# Design review: a nanobody against aspartate 1-decarboxylase

A loop proline is the most distinctive residue of this site on aspartate 1-decarboxylase, with side chains from the nanobody's CDR1, CDR2 and framework gathered around its ring. All structures and outcomes here are computed predictions, and none is measured.

Target sequence: MLLTMLKAKLHRATVTQADLDYEGSIAIDRDLLDASGILPNEQVDVLNITNGARFTTYAIEAPRGSKVIGVNGAAARLVQKNDLVIVVTYCQMPAEEARNYAPTVVLLDEGNLIKKAA

Starting nanobody: QVQLVESGGGLVQAGGSLRLSCAASGFTVSEHITAWFRRAPGKEREFVAAISAGPGITFYTDSVKGRFTISRDHAKNTVSLQMNSLRPEDTAVYYCATSLRGSRPDYWGQGTRVTVSA

Backbone model:
Amino acid sequence: MLLTMLKAKLHRATVTQADLDYEGSIAIDRDLLDASGILPNEQVDVLNITNGARFTTYAIEAPRGSKVIGVNGAAARLVQKNDLVIVVTYCQMPAEEARNYAPTVVLLDEGNLIKKAA
Amino acid sequence: QVQLVESGGGLVQAGGSLRLSCAASGFTVSEHITAWFRRAPGKEREFVAAISAGPGITFYTDSVKGRFTISRDHAKNTVSLQMNSLRPEDTAVYYCATSLRGSRPDYWGQGTRVTVSA
């Protein structure tokens, strides 16, 4: 039995831009992609904490150090700049593997900075 | 042998315009994200603008949105930053940078100085 498991999460990312004029995607600072293990072109779900909207799109990279979280295309109607979102991706694995599996969770502070462990 | 060479910097009065150019060699500008960063005296380097690989999605920091326009020219293999309505706080050394997918480290130009006088 294959289970769909949480692979990675960027928790409480701040939307820095939303543009209707581009193809659907979410642009994410490459440093955040690396920290979470989310790959360019990987399918992601976006959950808007601020307004409750949910949508599916795919990740593209934004420049390292830019701190960009940019929602492009039709999904830009589901966010506003400064909204807080959760970006998640899932993977499939056998149930035996899932028992010992742990997802990569990246917690974000103001300005899309990675939270340090206390 | 990736190289980035910036040009077009100079001294300009507030309200004026400059066009910066980044000549790229060792990679094709449409296949990799290219960005402009700037460093003002006594400050950390900050993101200014970027253009993505492929369709050319553009990103801007808030303080330059509506005044600066990033573009690329595939035939000349260059990325340009048109800077309009310049302000004294735009005074900085401007750097062109790229991040190759799956490669380390990021590549940077030597920078071009922009000075905006009141």

Numbering runs sequentially along each chain and follows no antibody scheme. The proline is target Pro63, and the binder meets it with Ile33, Ala35, Phe37, Phe47 and Ala50. Binder Ile33 also touches target Glu61 and Ala62, while Phe47 reaches target Ser66 and Val68.

Alongside, CDR2 residues Ile57, Thr58 and Phe59 cover a patch formed by target Gln17, Tyr22, Ala27, Val68 and Asn72. Salt bridges join binder Asp62 to target Lys81, binder Arg104 to target Asp34, and binder Asp106 to target Arg64. Binder Arg104 also lies close to the like charge of target Arg64.

Each trial edits the binder and is compared with the reference, the best design up to that point. The starting nanobody is the first reference.

1. Ile57Ala scores below the reference and is set aside. In CDR2, isoleucine rests against target Tyr22 and Asn72. The variant cannot be placed on the target with confidence, so its contacts are unknown. A lone methyl group probably covers too little of the surface that isoleucine occupies.

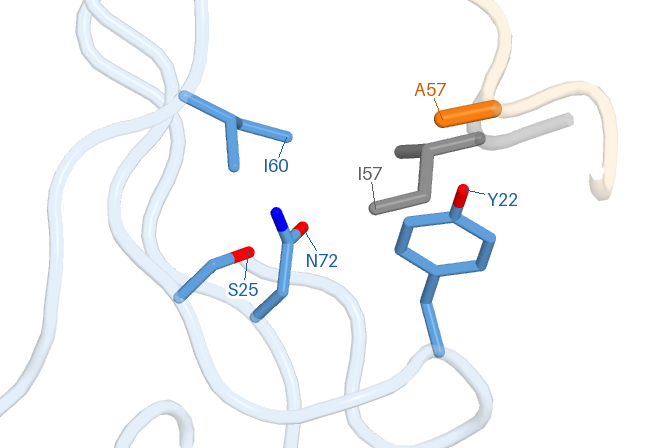
Ile57Ala near target Tyr22 and Asn72, with the old side chain in gray, the new one in orange and target residues in blue. In every panel, a dashed line is a polar contact in that particular model; the text goes by what most predictions agree on, which may be fewer bonds.

2. Ile57Phe is predicted to be harmful, and the reference stands. An aromatic ring might seem a natural partner for target Tyr22, but no reliable binding arrangement emerges. Since phenylalanine is also hydrophobic, the space beside target Tyr22 and Asn72 appears to select for size and shape.

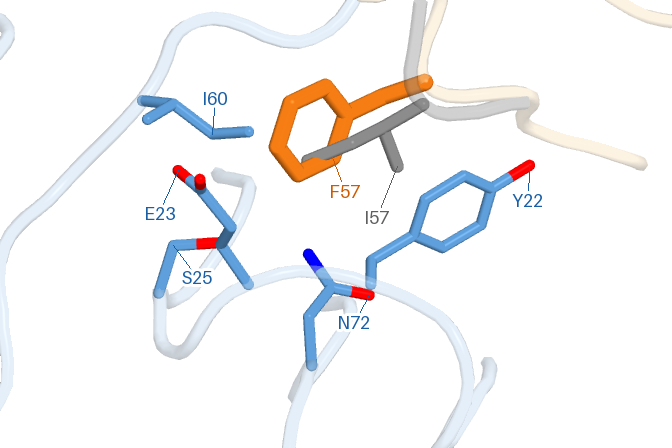
Ile57Phe beside target Tyr22, Glu23, Ser25, Ile60 and Asn72.

3. Ile57Thr is expected to hurt, so isoleucine stays. Threonine keeps the branch near the backbone but is shorter and carries a hydroxyl, and the binder's placement is again uncertain. Together, these substitutions suggest that contact with target Tyr22 and Asn72 calls for a nonpolar side chain of about isoleucine's size.

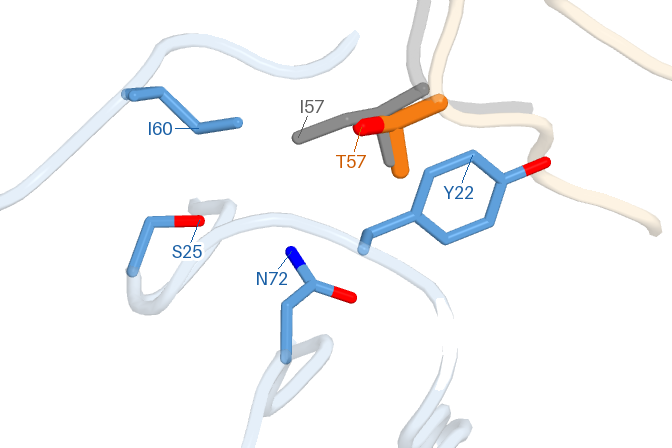
Ile57Thr with target Tyr22, Ser25, Ile60 and Asn72.

4. Phe59Asn scores below the reference and is not kept. This CDR2 phenylalanine lies across target Gln17, Ala27 and Val68, whereas the variant gives no trustworthy model of the complex. A small polar amide is likely a poor cover for the nonpolar alanine and valine.

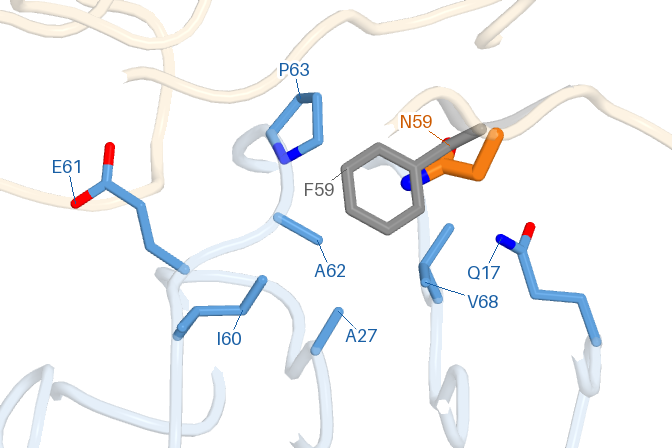
Phe59Asn, laid onto the earlier design's pose, near target Gln17, Ala27 and Val68.

5. Ser99His scores above the reference and is carried forward. The CDR3 serine only grazes target Glu61 and Arg64. Histidine settles against target Arg30 and Glu61 and forms a hydrogen bond with the backbone of Arg64. The gain plausibly comes from a ring that reaches across underused space and is polar enough to suit these charged neighbors.

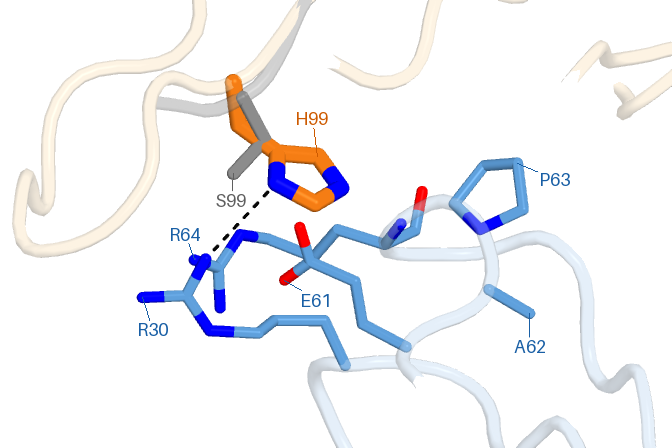
Ser99His among target Arg30, Glu61, Ala62, Pro63 and Arg64.

6. Thr58Leu is predicted to be harmless but no improvement, and the reference retains threonine. Leucine gives up the side-chain hydrogen bond to target Tyr22, while the backbone hydrogen bonds to target Gln17 and Tyr22 survive. Elsewhere, binder Phe59 gains contact with target Ala62 and Pro63, as binder Phe37 leaves target Pro63 and binder Phe47 leaves target Val68. This CDR2 position seems to work mainly through its backbone, although offsetting changes in packing could also contribute.

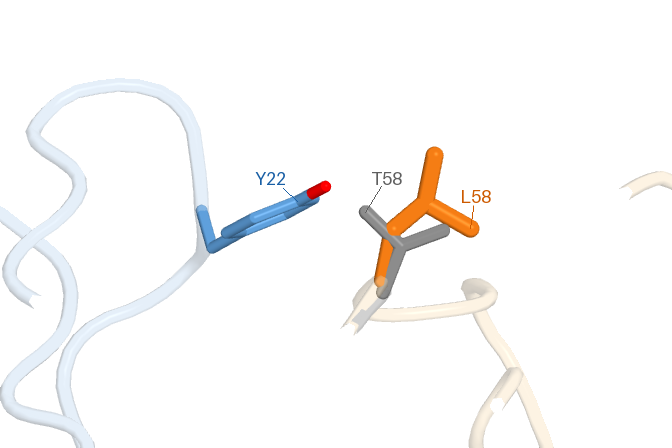
Thr58Leu next to target Tyr22.

7. Phe59Tyr is expected to hurt and is dropped. Tyrosine touches target Gln17, Ala27 and Val68 just as phenylalanine does, so the local contacts do not explain the result. Binder Phe37 does lose target Pro63, but that also happens in trial 6 without a net penalty. One possibility is that the added hydroxyl is awkward to accommodate on this partly nonpolar patch.

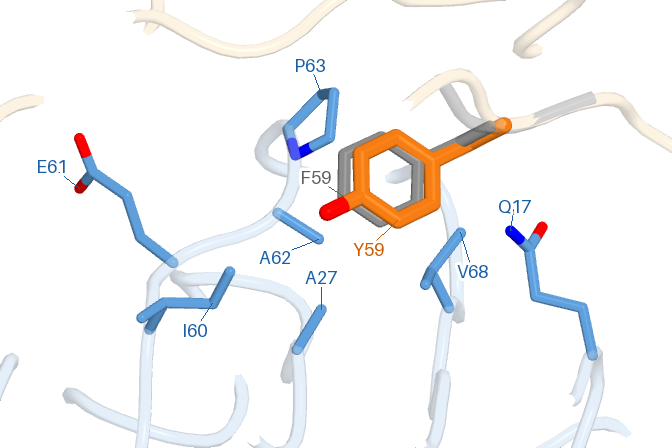
Phe59Tyr with target residues including Gln17, Ala27, Pro63 and Val68.

8. Pro105Asp is predicted to be helpful and joins Ser99His in the reference. Neither proline nor aspartate makes lasting contact with the target from this CDR3 position. The change appears next door, where binder Asp106 moves its salt bridge from target Arg64 to target Arg30. Removing proline's backbone constraint may let the loop settle differently, and extra negative charge may suit a region bearing these arginines. The trial does not separate the two effects.

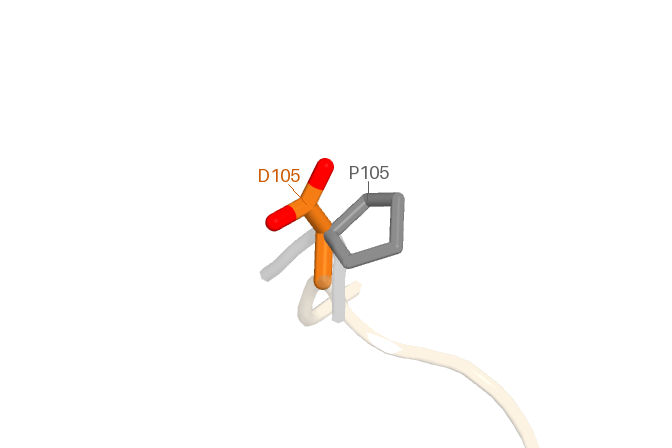
Pro105Asp, with no target residue close enough to be drawn.

9. Asp106Arg scores far below the reference, which keeps its aspartate. Reversing this CDR3 charge removes the salt bridge to target Arg30. The new arginine lies against target Arg64 and hydrogen bonds to its backbone, while binder Ile33 loses contact with target Glu61. The new contacts apparently cannot repay the loss of a charge pair and the cost of placing a positive group among arginines.

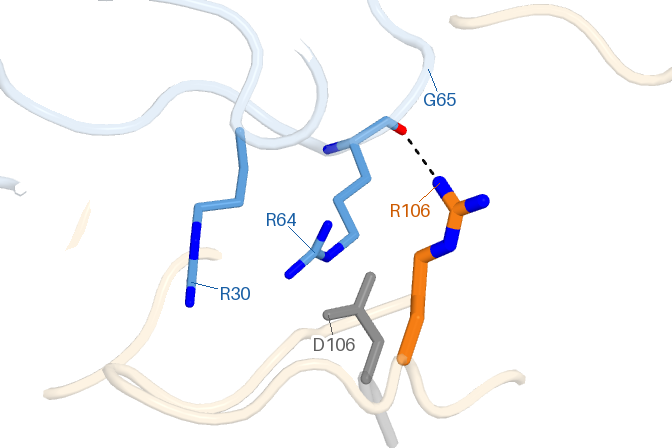
Asp106Arg near target Arg30, Arg64 and Gly65.

10. Phe59Arg is predicted to be very harmful and is discarded. The aromatic ring that covers target Gln17, Ala27 and Val68 is gone, and the model finds no dependable position for the binder. A flexible, charged side chain is probably costly to bury here. Asparagine, tyrosine and arginine are all more polar than phenylalanine, which may be their shared drawback.

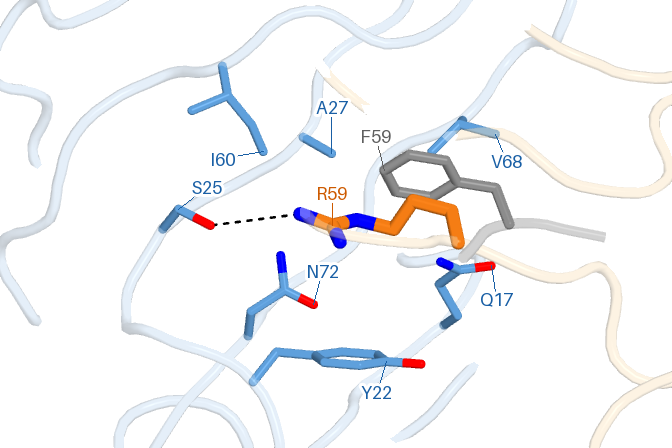
Phe59Arg amid target Gln17, Tyr22, Ala27, Val68 and Asn72.

11. With His99Gln, the design scores below the reference, so histidine remains. In the current reference, it rests on target Arg30 and Glu61, with its hydrogen bond now going to Glu61. Glutamine instead leans on target Pro63 and Arg64 and bonds to the Arg64 backbone. Binder Asp106 switches from target Arg30 back to Arg64, binder Ser103 gains a backbone hydrogen bond to Arg30, and target Pro63 trades contact with binder Phe37 for Phe59. Hydrogen bonding alone seems insufficient at position 99, where the ring may help organize CDR3 around target Arg30.

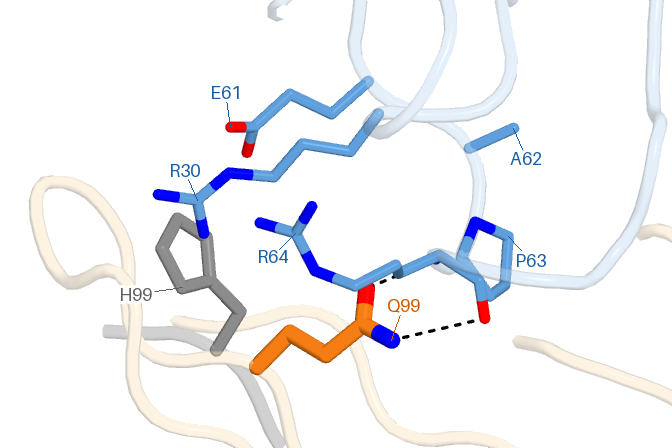
His99Gln alongside target Arg30, Glu61, Pro63 and Arg64.

12. Asp106Glu is expected to hurt badly and is not adopted. The charge is unchanged, but the longer side chain rests on target Arg64 and forms its salt bridge there instead of with Arg30. Binder Ser103 gains a backbone hydrogen bond to target Arg30 and binder Arg104 pairs with target Asp34, while binder Ile33 loses target Glu61. Negative charge is evidently not enough, and the extra methylene may spoil the fit of the loop.

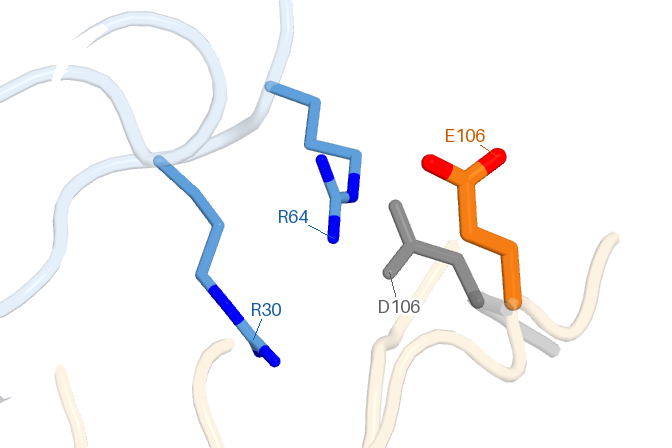
Asp106Glu with target Arg30 and Arg64.

13. Asp106Ser scores below the reference, which is unchanged. Short and neutral, serine cannot form the salt bridge to target Arg30 and only brushes target Arg64. Binder His99 picks up contact with Arg64 and a hydrogen bond to its backbone, and binder Phe47 comes away from target Pro63. The penalty is smaller than with glutamate or arginine, suggesting that a long side chain here costs more than a missing charge.

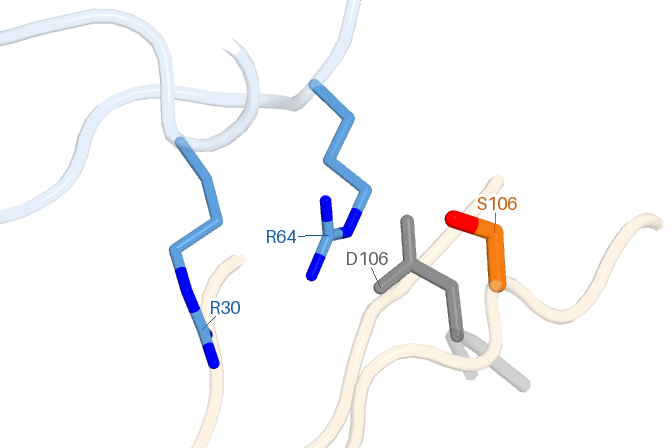
Asp106Ser beside target Arg30 and Arg64.

14. Asp106Thr is predicted to be harmful, and aspartate is retained. Like serine, threonine forfeits the bridge to target Arg30 and hardly reaches Arg64. Binder His99 again meets target Arg64 and bonds to its backbone, and binder Ser103 adds a backbone hydrogen bond to target Arg30. Among the residues tried, only aspartate is both short and negative, which likely explains the preference.

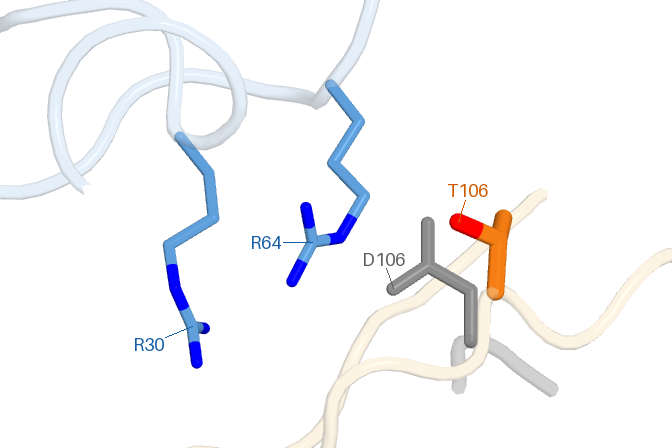
Asp106Thr near target Arg30 and Arg64.

15. Ala35Leu scores far below the reference and is left out. Both side chains touch target Pro63 from CDR1, but with leucine the binder shifts on the target. Binder Phe37 and Ala50 lose Pro63, and binder Phe47 loses target Ser66. New contacts form from binder Pro55 and Ile57 to target Ile60, and from binder Phe59 to target Ala62. Leucine probably overfills the hollow that receives the proline, pushing its neighbors out of contact.

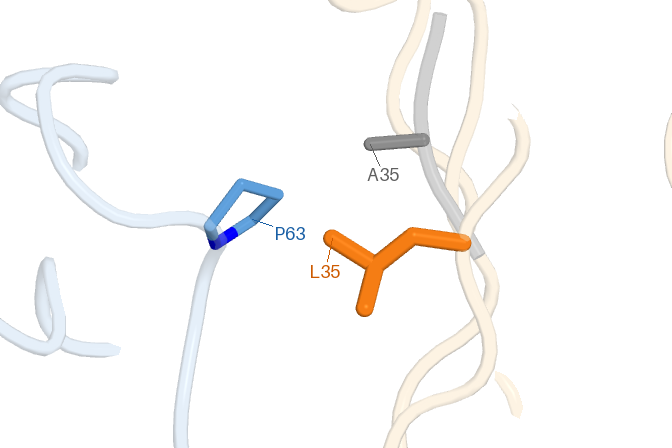
Ala35Leu next to target Pro63.

16. Arg104Gly is expected to hurt severely, and the reference holds. In the reference, this CDR3 arginine makes a backbone hydrogen bond to target Arg30. Glycine has no persistent target contact, and binder Asp106 swaps target Arg30 for Arg64. Glycine could in principle make the same backbone bond, so the loss may reflect a looser or reshaped loop.

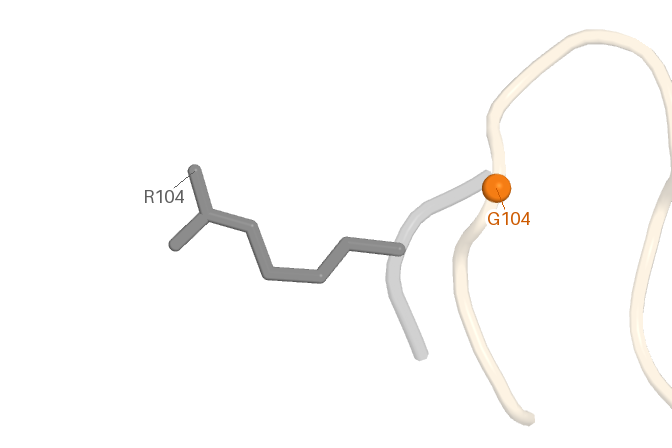
Arg104Gly, with no target residue near enough to appear.

The best design overall is the reference established in trial 8, carrying Ser99His and Pro105Asp. It scores far above the starting nanobody, and its interface is predicted with moderate confidence.

Final nanobody: QVQLVESGGGLVQAGGSLRLSCAASGFTVSEHITAWFRRAPGKEREFVAAISAGPGITFYTDSVKGRFTISRDHAKNTVSLQMNSLRPEDTAVYYCATHLRGSRDDYWGQGTRVTVSA

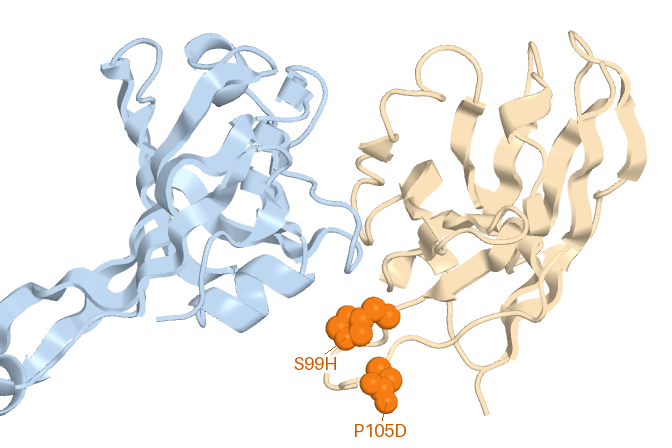
The whole final complex, with the target in pale blue, the binder in pale orange and the side chains changed by Ser99His and Pro105Asp as orange spheres.

The predictions favor a binder that cups target Pro63 with the nonpolar side chains of Ile33, Ala35, Phe37, Phe47 and Ala50, with position 35 kept small. In CDR2, they favor a medium-sized aliphatic residue at 57 against target Tyr22 and Asn72, and a plain aromatic ring at 59 over target Gln17, Ala27 and Val68. Binder position 58 accepts threonine or leucine with its backbone bonds intact. The salt bridge from binder Asp62 to target Lys81 is still present, though no trial tests it.

In CDR3, the favored arrangement centers on target Arg30. It has histidine at 99 against target Arg30 and Glu61, arginine at 104 supplying a backbone hydrogen bond, aspartate in place of proline at 105, and a short acidic side chain at 106 for the salt bridge. The changes most strongly disfavored are bulk at binder position 35, positive charge at 59, glycine at 104 and a long side chain of either charge at 106.